# Fitting a helical minibinder to a CYTH domain-containing protein

The site on this CYTH domain-containing protein from Bacteroidota poses a mixed chemical problem. Hydrophobic side chains from strands, loops and a helix lie beside polar and charged loops, so a binder must bury nonpolar surface without stranding groups that need water or a hydrogen-bond partner.

Target sequence: MRPFEIKFDFPVASSELKISLNAIAELHHSEPYYRVRDFSLTNGEKNNEHHSVLPDQEIKRIKRNGSYVWVHKDSERESDLSIAIGAGIESRIPKQELNKS

Starting design, a 93-residue minibinder: MDEEEYEEYKKYVKLVVALVKALAEGKELDDEEREIIKDLADALIDVLKDIVKDDEELREMAKEALREVSEEPSDREDVREQLEKLKKIVLGN

The predicted pose of the binder on its target:
């Protein structure tokens, strides 16, 4: 339930280039998804207003074909963004905790 | 500005090019994907605008970036918007 900071790399069309981002993730209190907000460039900011560089995202981790994937909450679609955010969450939350949701 | 930070800004110029090209070439992108790419390009350009006006090497890189993305014709509004923003920070317009 407590919000936590994540870092992730968003791939750009070319796999050589990635944009490093920070965000705040929070597990929803009653449903098994994360709300992710307050996106910023890892080295792009300082004191300025932290207008989020992306709209809030809702993503969840689901089991599909025997493995876990990160998808958008409503569409259950996997995207470069949901994969990248999911990796950021996995670096902060142990798999045992993730599998309980 | 230290050397690591300077290298990151050079990377941002390259990322803007890659993002604008993705908008221009990305026939398979839906509207949500295009908005994400546009938002990221906006954020990178916004960081660069204060830096390229005071740094000649970065400004020359941004001019070359503008030239590169302008070589690929596109009539898409989102591409045109990003090109105009890049022009403003490079040319002072």
């Amino acid at each position: 339930m407590r919000p936590f900071e994540i870092k992730f790399d968003f791939p750009v069309a070319s796999s050589e280039l990635k944009i490093s981002l920070n965000a705040i993730a929070e597990l929803h209190h009653s449903e098994p998804y994360y709300r992710v907000r307050d996106f910023s460039l890892t080295n792009g900011e300082k004191n300025n207003e932290h207008h989020s560089v992306l709209p809030d995202q809702e993503i969840k981790r689901i089991k599909r074909n025997g493995s876990y994937v990160w998808v958008h909450k409503d569409s259950e679609r996997e995207s470069d963004l949901s994969i990248a955010i999911g990796a950021g969450i996995e670096s902060r939350i142990p798999k045992q905790e993730l599998n309980k949701s | 500005m230290d050397e690591e930070e300077y290298e990151e800004y050079k990377k941002y110029v390259k990322l803007v090019v890659a993002l604008v090209k993705a908008l221009a070439e990305g026939k398979e992108l839906d509207d949500e994907e295009r908005e994400i790419i546009k938002d990221l390009a906006d954020a990178l350009i916004d960081v660069l605008k204060d830096i390229v006006k005071d740094d000649e090497e970065l400004r020359e890189m941004a001019k070359e970036a503008l030239r590169e993305v302008s070589e690929e014709p596109s009539d898409r509004e989102d591409v045109r918007e990003q090109l105009e923003k890049l022009k403003k920070i490079v040319l002072g317009n």

The binder starts with two helices against the site. On helix 1, L15 and L19 share target I19, and E8 rests against target N43. On helix 2, I36, L40, A43 and L44 meet a nonpolar stretch running from target L81 and F10 to V53 and L41. Between the helices, D30 forms a salt bridge with target R77.

Every structure and change in binding here is predicted, and none is measured. Substitutions are all in the binder, and each candidate is made from, and compared with, the best so far, called the working design.

## Candidate 1

With I36→N, the binder is a far weaker predicted hit than the working design. I36 nestles against target F10, L54 and L81, whereas the variant cannot be placed reliably. An amide probably pays to shed its water among these side chains and finds no hydrogen bond in return.

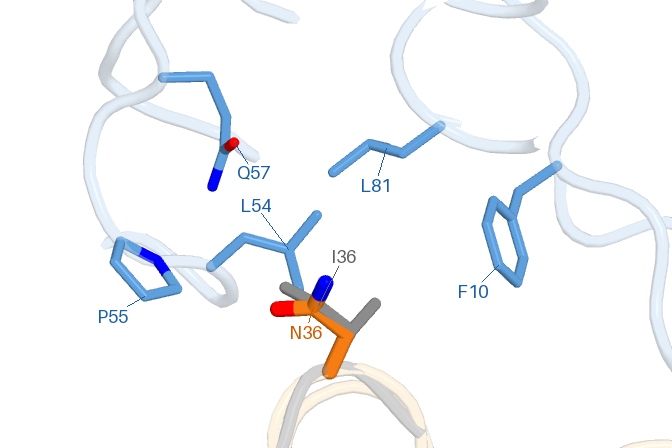
I36→N laid onto the earlier pose near target F10, L54 and L81, with the old side chain gray, the new one orange and target residues blue. In every panel, a dashed line is a polar contact in that particular model; some don't hold up in repeat predictions, and the text doesn't count them.

## Candidate 2

After D2→S, predicted affinity is about level with the working design. Neither residue at this loop position holds a contact with the target, although binder E5 now lies near the like-charged target E45. The substitution is not kept.

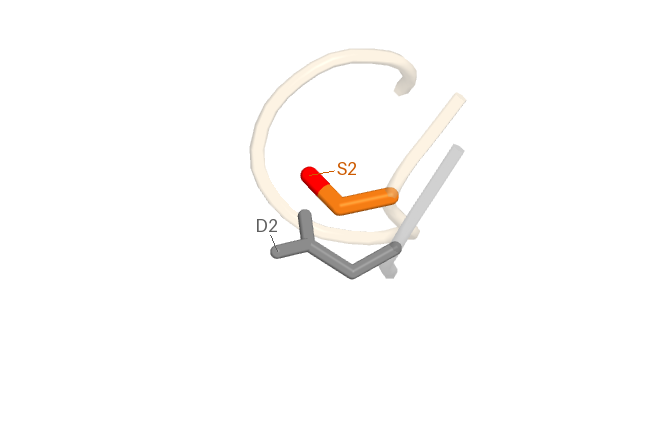
D2→S, with no target residue close enough to draw.

## Candidate 3

The Y12→E + A18→G + L19→F + L44→W variant's predicted affinity falls sharply, and its pose is uncertain. Binder L19 had fitted against target V12 and I19, and binder L44 against target L41, while Y12 and A18 only grazed the surface. Larger rings may crowd those contacts and glycine may loosen helix 1, but the effects cannot be separated.

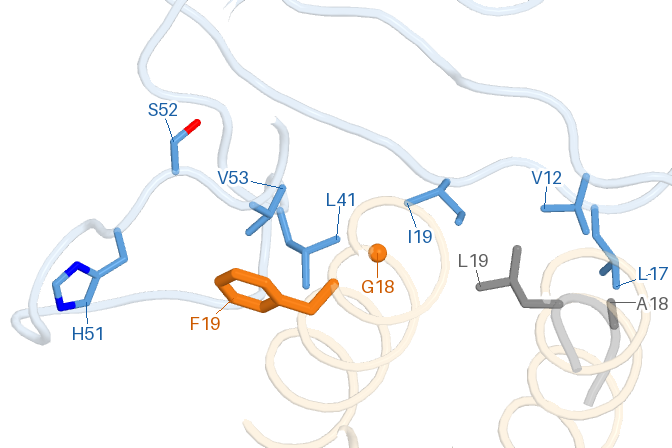
L19→F and A18→G laid onto the earlier pose near target V12, L17 and I19.

## Candidate 4

A18→L makes a weaker predicted hit. Alanine only brushes target V12 and L17; leucine lies against both and against target S15, while binder Y12 gains a hydrogen bond to the backbone of target N43. The contacts do not explain the loss, and the alanine stays.

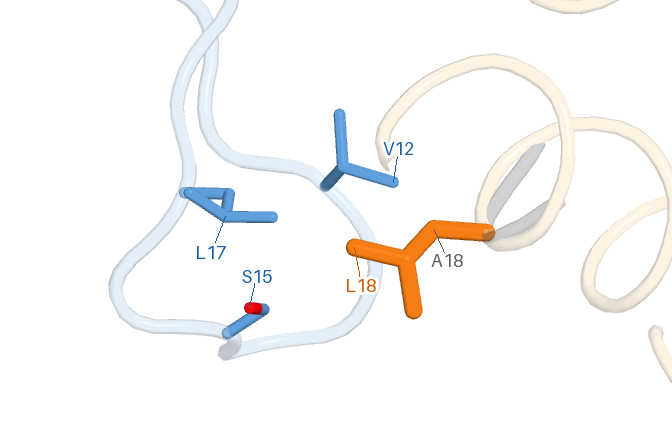
A18→L beside target V12, S15 and L17.

## Candidate 5

After D30→L + I36→N + D39→E + A43→S, a large loss of affinity is expected, with no dependable pose. The set removes the charge paired with target R77, puts a hydroxyl where alanine met target L41 and V53, and lengthens a marginal acid. I36→N was very costly alone, so we learn little about the others.

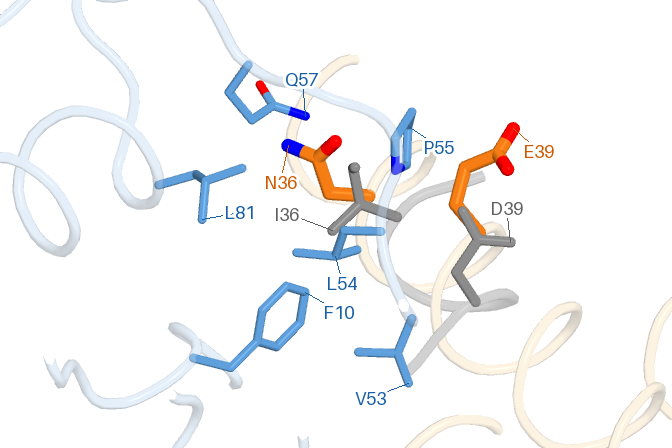
I36→N and D39→E with target F10, V53, L54 and L81.

## Candidate 6

The A18→Y + L19→I + E33→D + I36→F variant's predicted affinity decreases. Binder F36 keeps the isoleucine's partners and adds target L21, F39 and P55, while binder D33 newly hydrogen-bonds to target S79 and the backbone of target D80 and L81. But the pose shifts: Y18 has no stable partner, the new isoleucine misses target I19, and binder E8, L40 and A43 lose target N43, L21 and L41, respectively. Gains at one end may come at the other's expense.

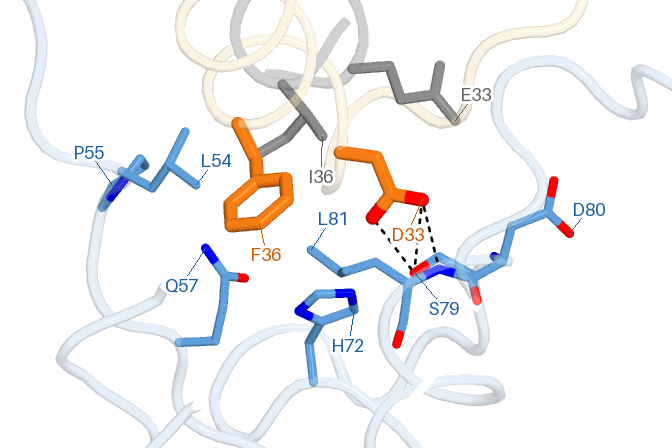
I36→F and E33→D near target L54, P55, S79, D80 and L81.

## Candidate 7

With E8→A + Y12→W + E33→L + L44→V, the binder is a much weaker predicted hit and has no clear placement. It shortens the side chains meeting target N43 and L41, enlarges the lightly touching Y12 and makes the uninvolved E33 nonpolar. Lost reach is plausible, but no substitution is isolated.

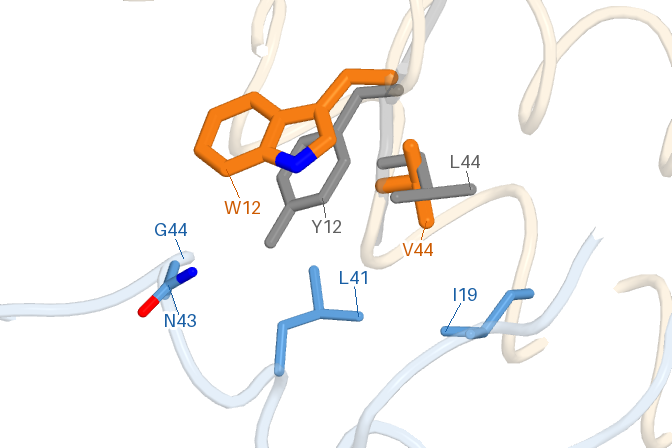
Y12→W and L44→V laid onto the earlier pose near target I19, L41, N43 and G44.

## Candidate 8

After Y12→S + L15→F + L40→M + A43→I, predicted affinity drops steeply and the docking becomes unreliable. Binder L15 had met target L17 and I19, L40 had met target F10, I19, L21 and L54, and A43 had met target L41 and V53. Their replacements are all nonpolar, so shape may matter here, though losing the Y12 ring could also contribute.

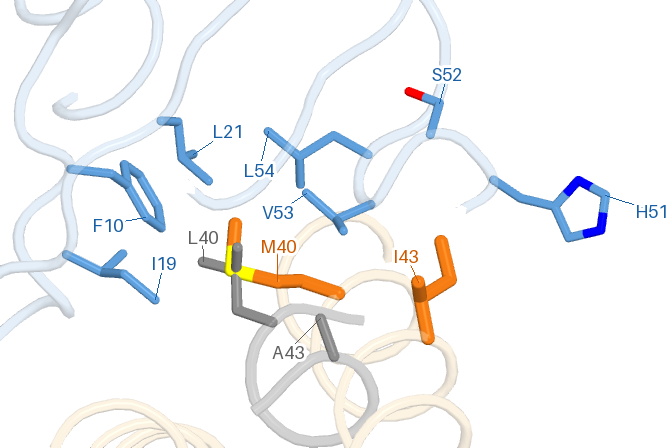
L40→M and A43→I among target F10, I19, L21, V53 and L54.

## Candidate 9

The K11→E + L15→Y + D30→W + L44→Y variant's computed affinity is far lower, with no trustworthy pose. K11 had no steady partner, but the other substitutions give up the salt bridge to target R77 and bring bulky, hydroxyl-bearing rings to target L17, I19 and L41. Any of these could be responsible.

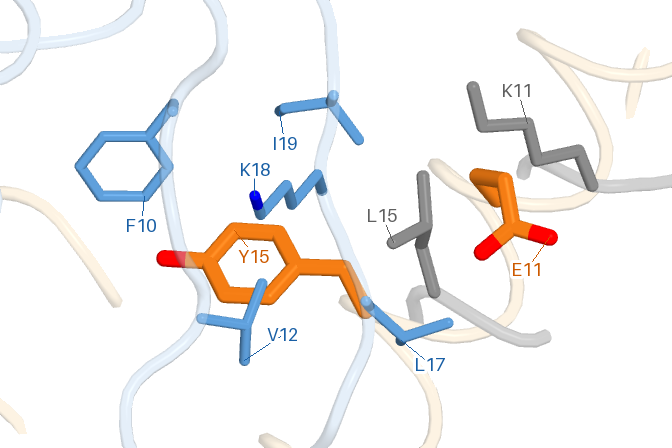
L15→Y and K11→E near target L17, K18 and I19.

## Candidate 10

Y9→R + K14→L + A18→L + E33→S gives a far weaker predicted hit that cannot be docked with confidence. The original residues at most skim target N43, L17 and V12. A18→L was unfavorable alone, but such slight contacts do not account for a loss this large.

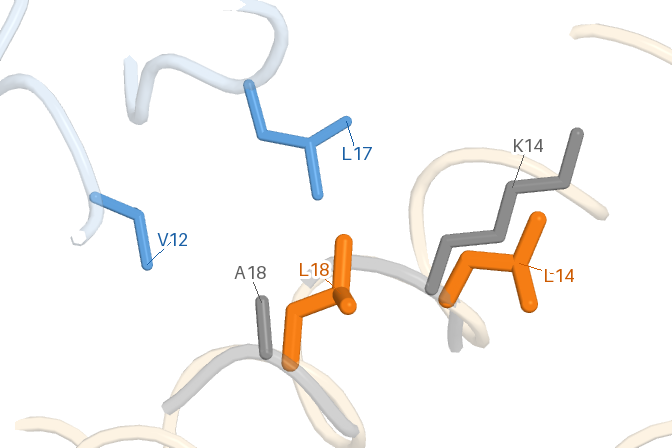
A18→L and K14→L laid onto the earlier pose beside target V12 and L17.

## Candidate 11

After E8→P + K14→R + L19→A + E32→K, the expected loss is again large and the pose unresolved. Proline may disrupt helix 1 where it meets target N43, and alanine is probably too short to replace leucine against target V12 and I19. K14 and E32 had only glancing contacts, with target L17 and H72.

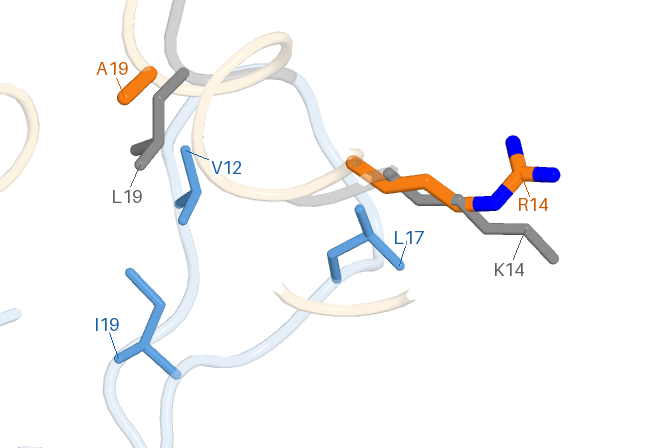
L19→A and K14→R near target V12, L17 and I19.

## Candidate 12

The E8→R variant's predicted affinity increases. Arginine lies against target N43 as glutamate did, and binder A43 loses touch with target L41, so the contacts offer no direct explanation. A positive charge may suit the neighborhood of target E45, though no salt bridge appears in this model. This becomes the working design.

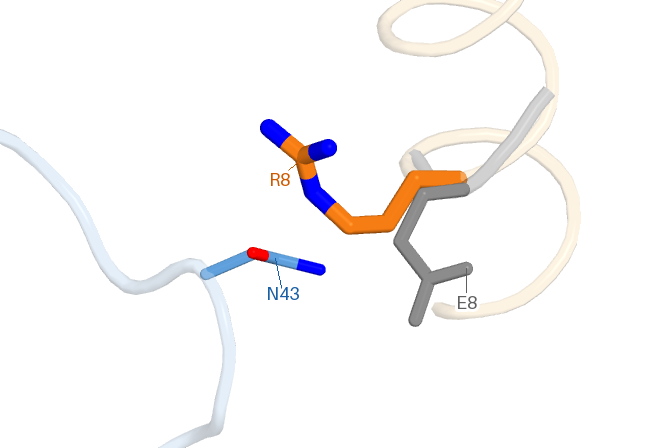
E8→R beside target N43.

## Candidate 13

With K11→E + A22→F + L40→V + L44→W, the binder is a far weaker predicted hit than the new working design, without a credible pose. Valine may underfill the space among target F10, I19, L21 and L54, and tryptophan may crowd target L41. Binder K11 only grazed target K18, and A22 had no steady contact. The cause remains open.

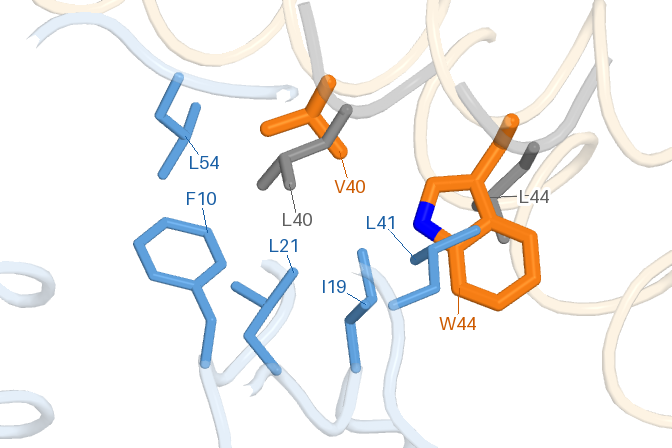
L40→V and L44→W laid onto the earlier pose near target F10, I19, L21, L41 and L54.

## Candidate 14

After A22→H + D39→A + D46→N + V47→E, predicted affinity rises. Where valine touched only target E45, binder E47 lies along target L41, G44, E45 and K46 and hydrogen-bonds to the backbone of the last two. A carboxylate suits the exposed backbone amides of a loop. Binder R8 now forms a salt bridge with target E45, K11 meets target L17, and A43 regains target L41.

Binder H22 and N46 merely brush target A13 and K46, and A39 touches target L54 more lightly than aspartate did. E47 has the most visible role, but this candidate cannot assign the credit. All four substitutions are carried forward.

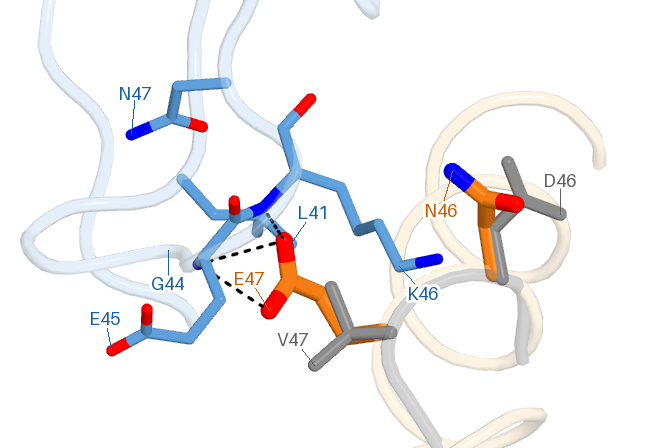
V47→E and D46→N along target L41, G44, E45, K46 and N47.

## Candidate 15

The D50→E variant's predicted affinity decreases. Aspartate forms a salt bridge with target K46, but the longer glutamate finds no steady partner. Binder E47 loses its bond to that lysine's backbone and sits near the like-charged target E45, while binder R8 and K11 let go of target E45 and L17. Reach seems to matter as well as charge, and D50 stays.

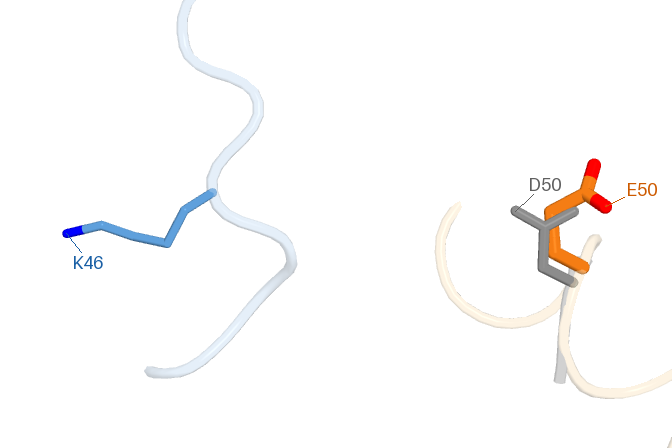
D50→E beside target K46.

## Candidate 16

L40→R yields a far weaker predicted hit with no settled pose. Leucine is surrounded by target F10, I19, L21 and L54, none of which can compensate a buried charge. With the losses in candidates carrying methionine or valine here, this suggests a position demanding in polarity and perhaps in shape.

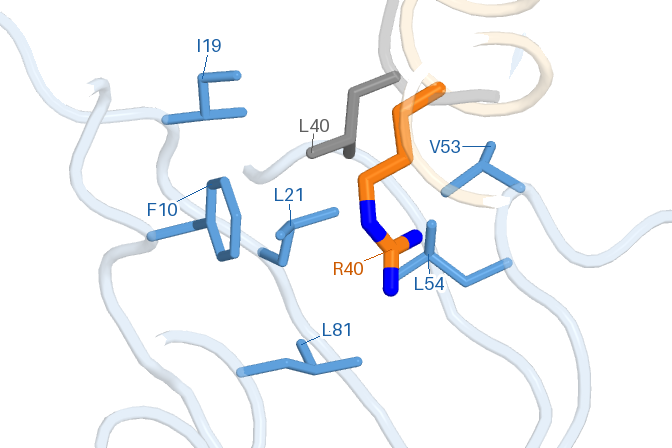
L40→R laid onto the earlier pose among target F10, I19, L21 and L54.

## Candidate 17

After E47→H, predicted affinity falls a long way. Histidine retains only target L41, giving up the backbone hydrogen bonds, and binder R8 and K11 again lose target E45 and L17. Since valine also lacked those bonds, glutamate probably anchors this loop in a way neither alternative can.

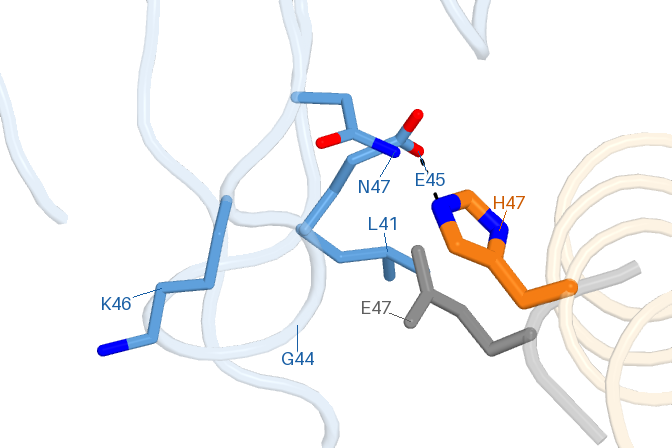
E47→H near target L41, G44, E45 and K46.

## Candidate 18

The A43→V variant's predicted affinity goes down. Valine meets target L41 and V53 just as alanine does, but binder E47 loses target G44 and its bond to the backbone of target K46, and binder K11 leaves target L17. The extra bulk may hold helix 2 slightly away from the loop.

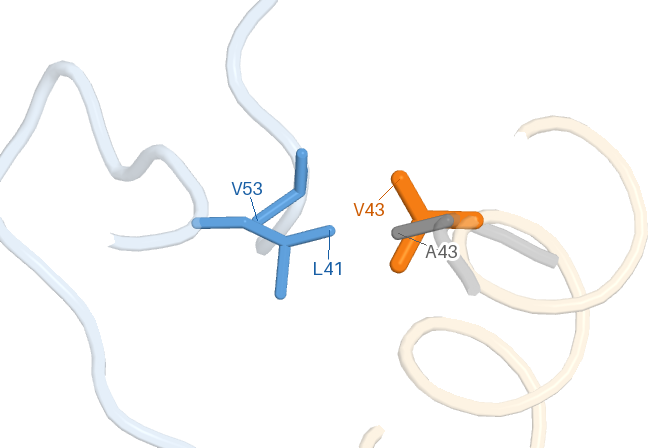
A43→V beside target L41 and V53.

## What the target wants

The best design overall is candidate 14, carrying E8→R + A22→H + D39→A + D46→N + V47→E. It is predicted to bind far better than the start, with a confidently modelled interface.

Final design: MDEEEYERYKKYVKLVVALVKHLAEGKELDDEEREIIKALADALINELKDIVKDDEELREMAKEALREVSEEPSDREDVREQLEKLKKIVLGN

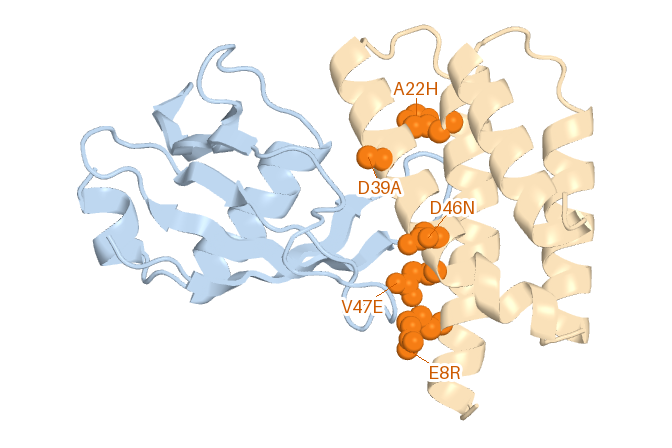
The final complex, with the target pale blue, the binder pale orange and side chains that differ from the start as orange spheres.

The predictions favor an aliphatic center: binder I36 and L40 against the patch around target F10 and L54, and a small alanine at binder position 43. Binder L15 and L19 cover target I19, and binder L44 covers target L41, although these leucines were only changed in combinations.

At the polar edge, they favor charged side chains of suitable length: binder E47 for the backbone of target E45 and K46, binder D50 for the K46 side chain, and binder R8 for target N43 and E45. Binder D30 keeps its salt bridge to target R77, but was never tested alone.

The models argue against polar or charged residues at binder positions 36 and 40, extra bulk at 18 and 43, histidine at 47 and a longer acid at 50. Added contacts alone do not ensure better predicted binding, so each substitution is best judged by what happens across the whole interface.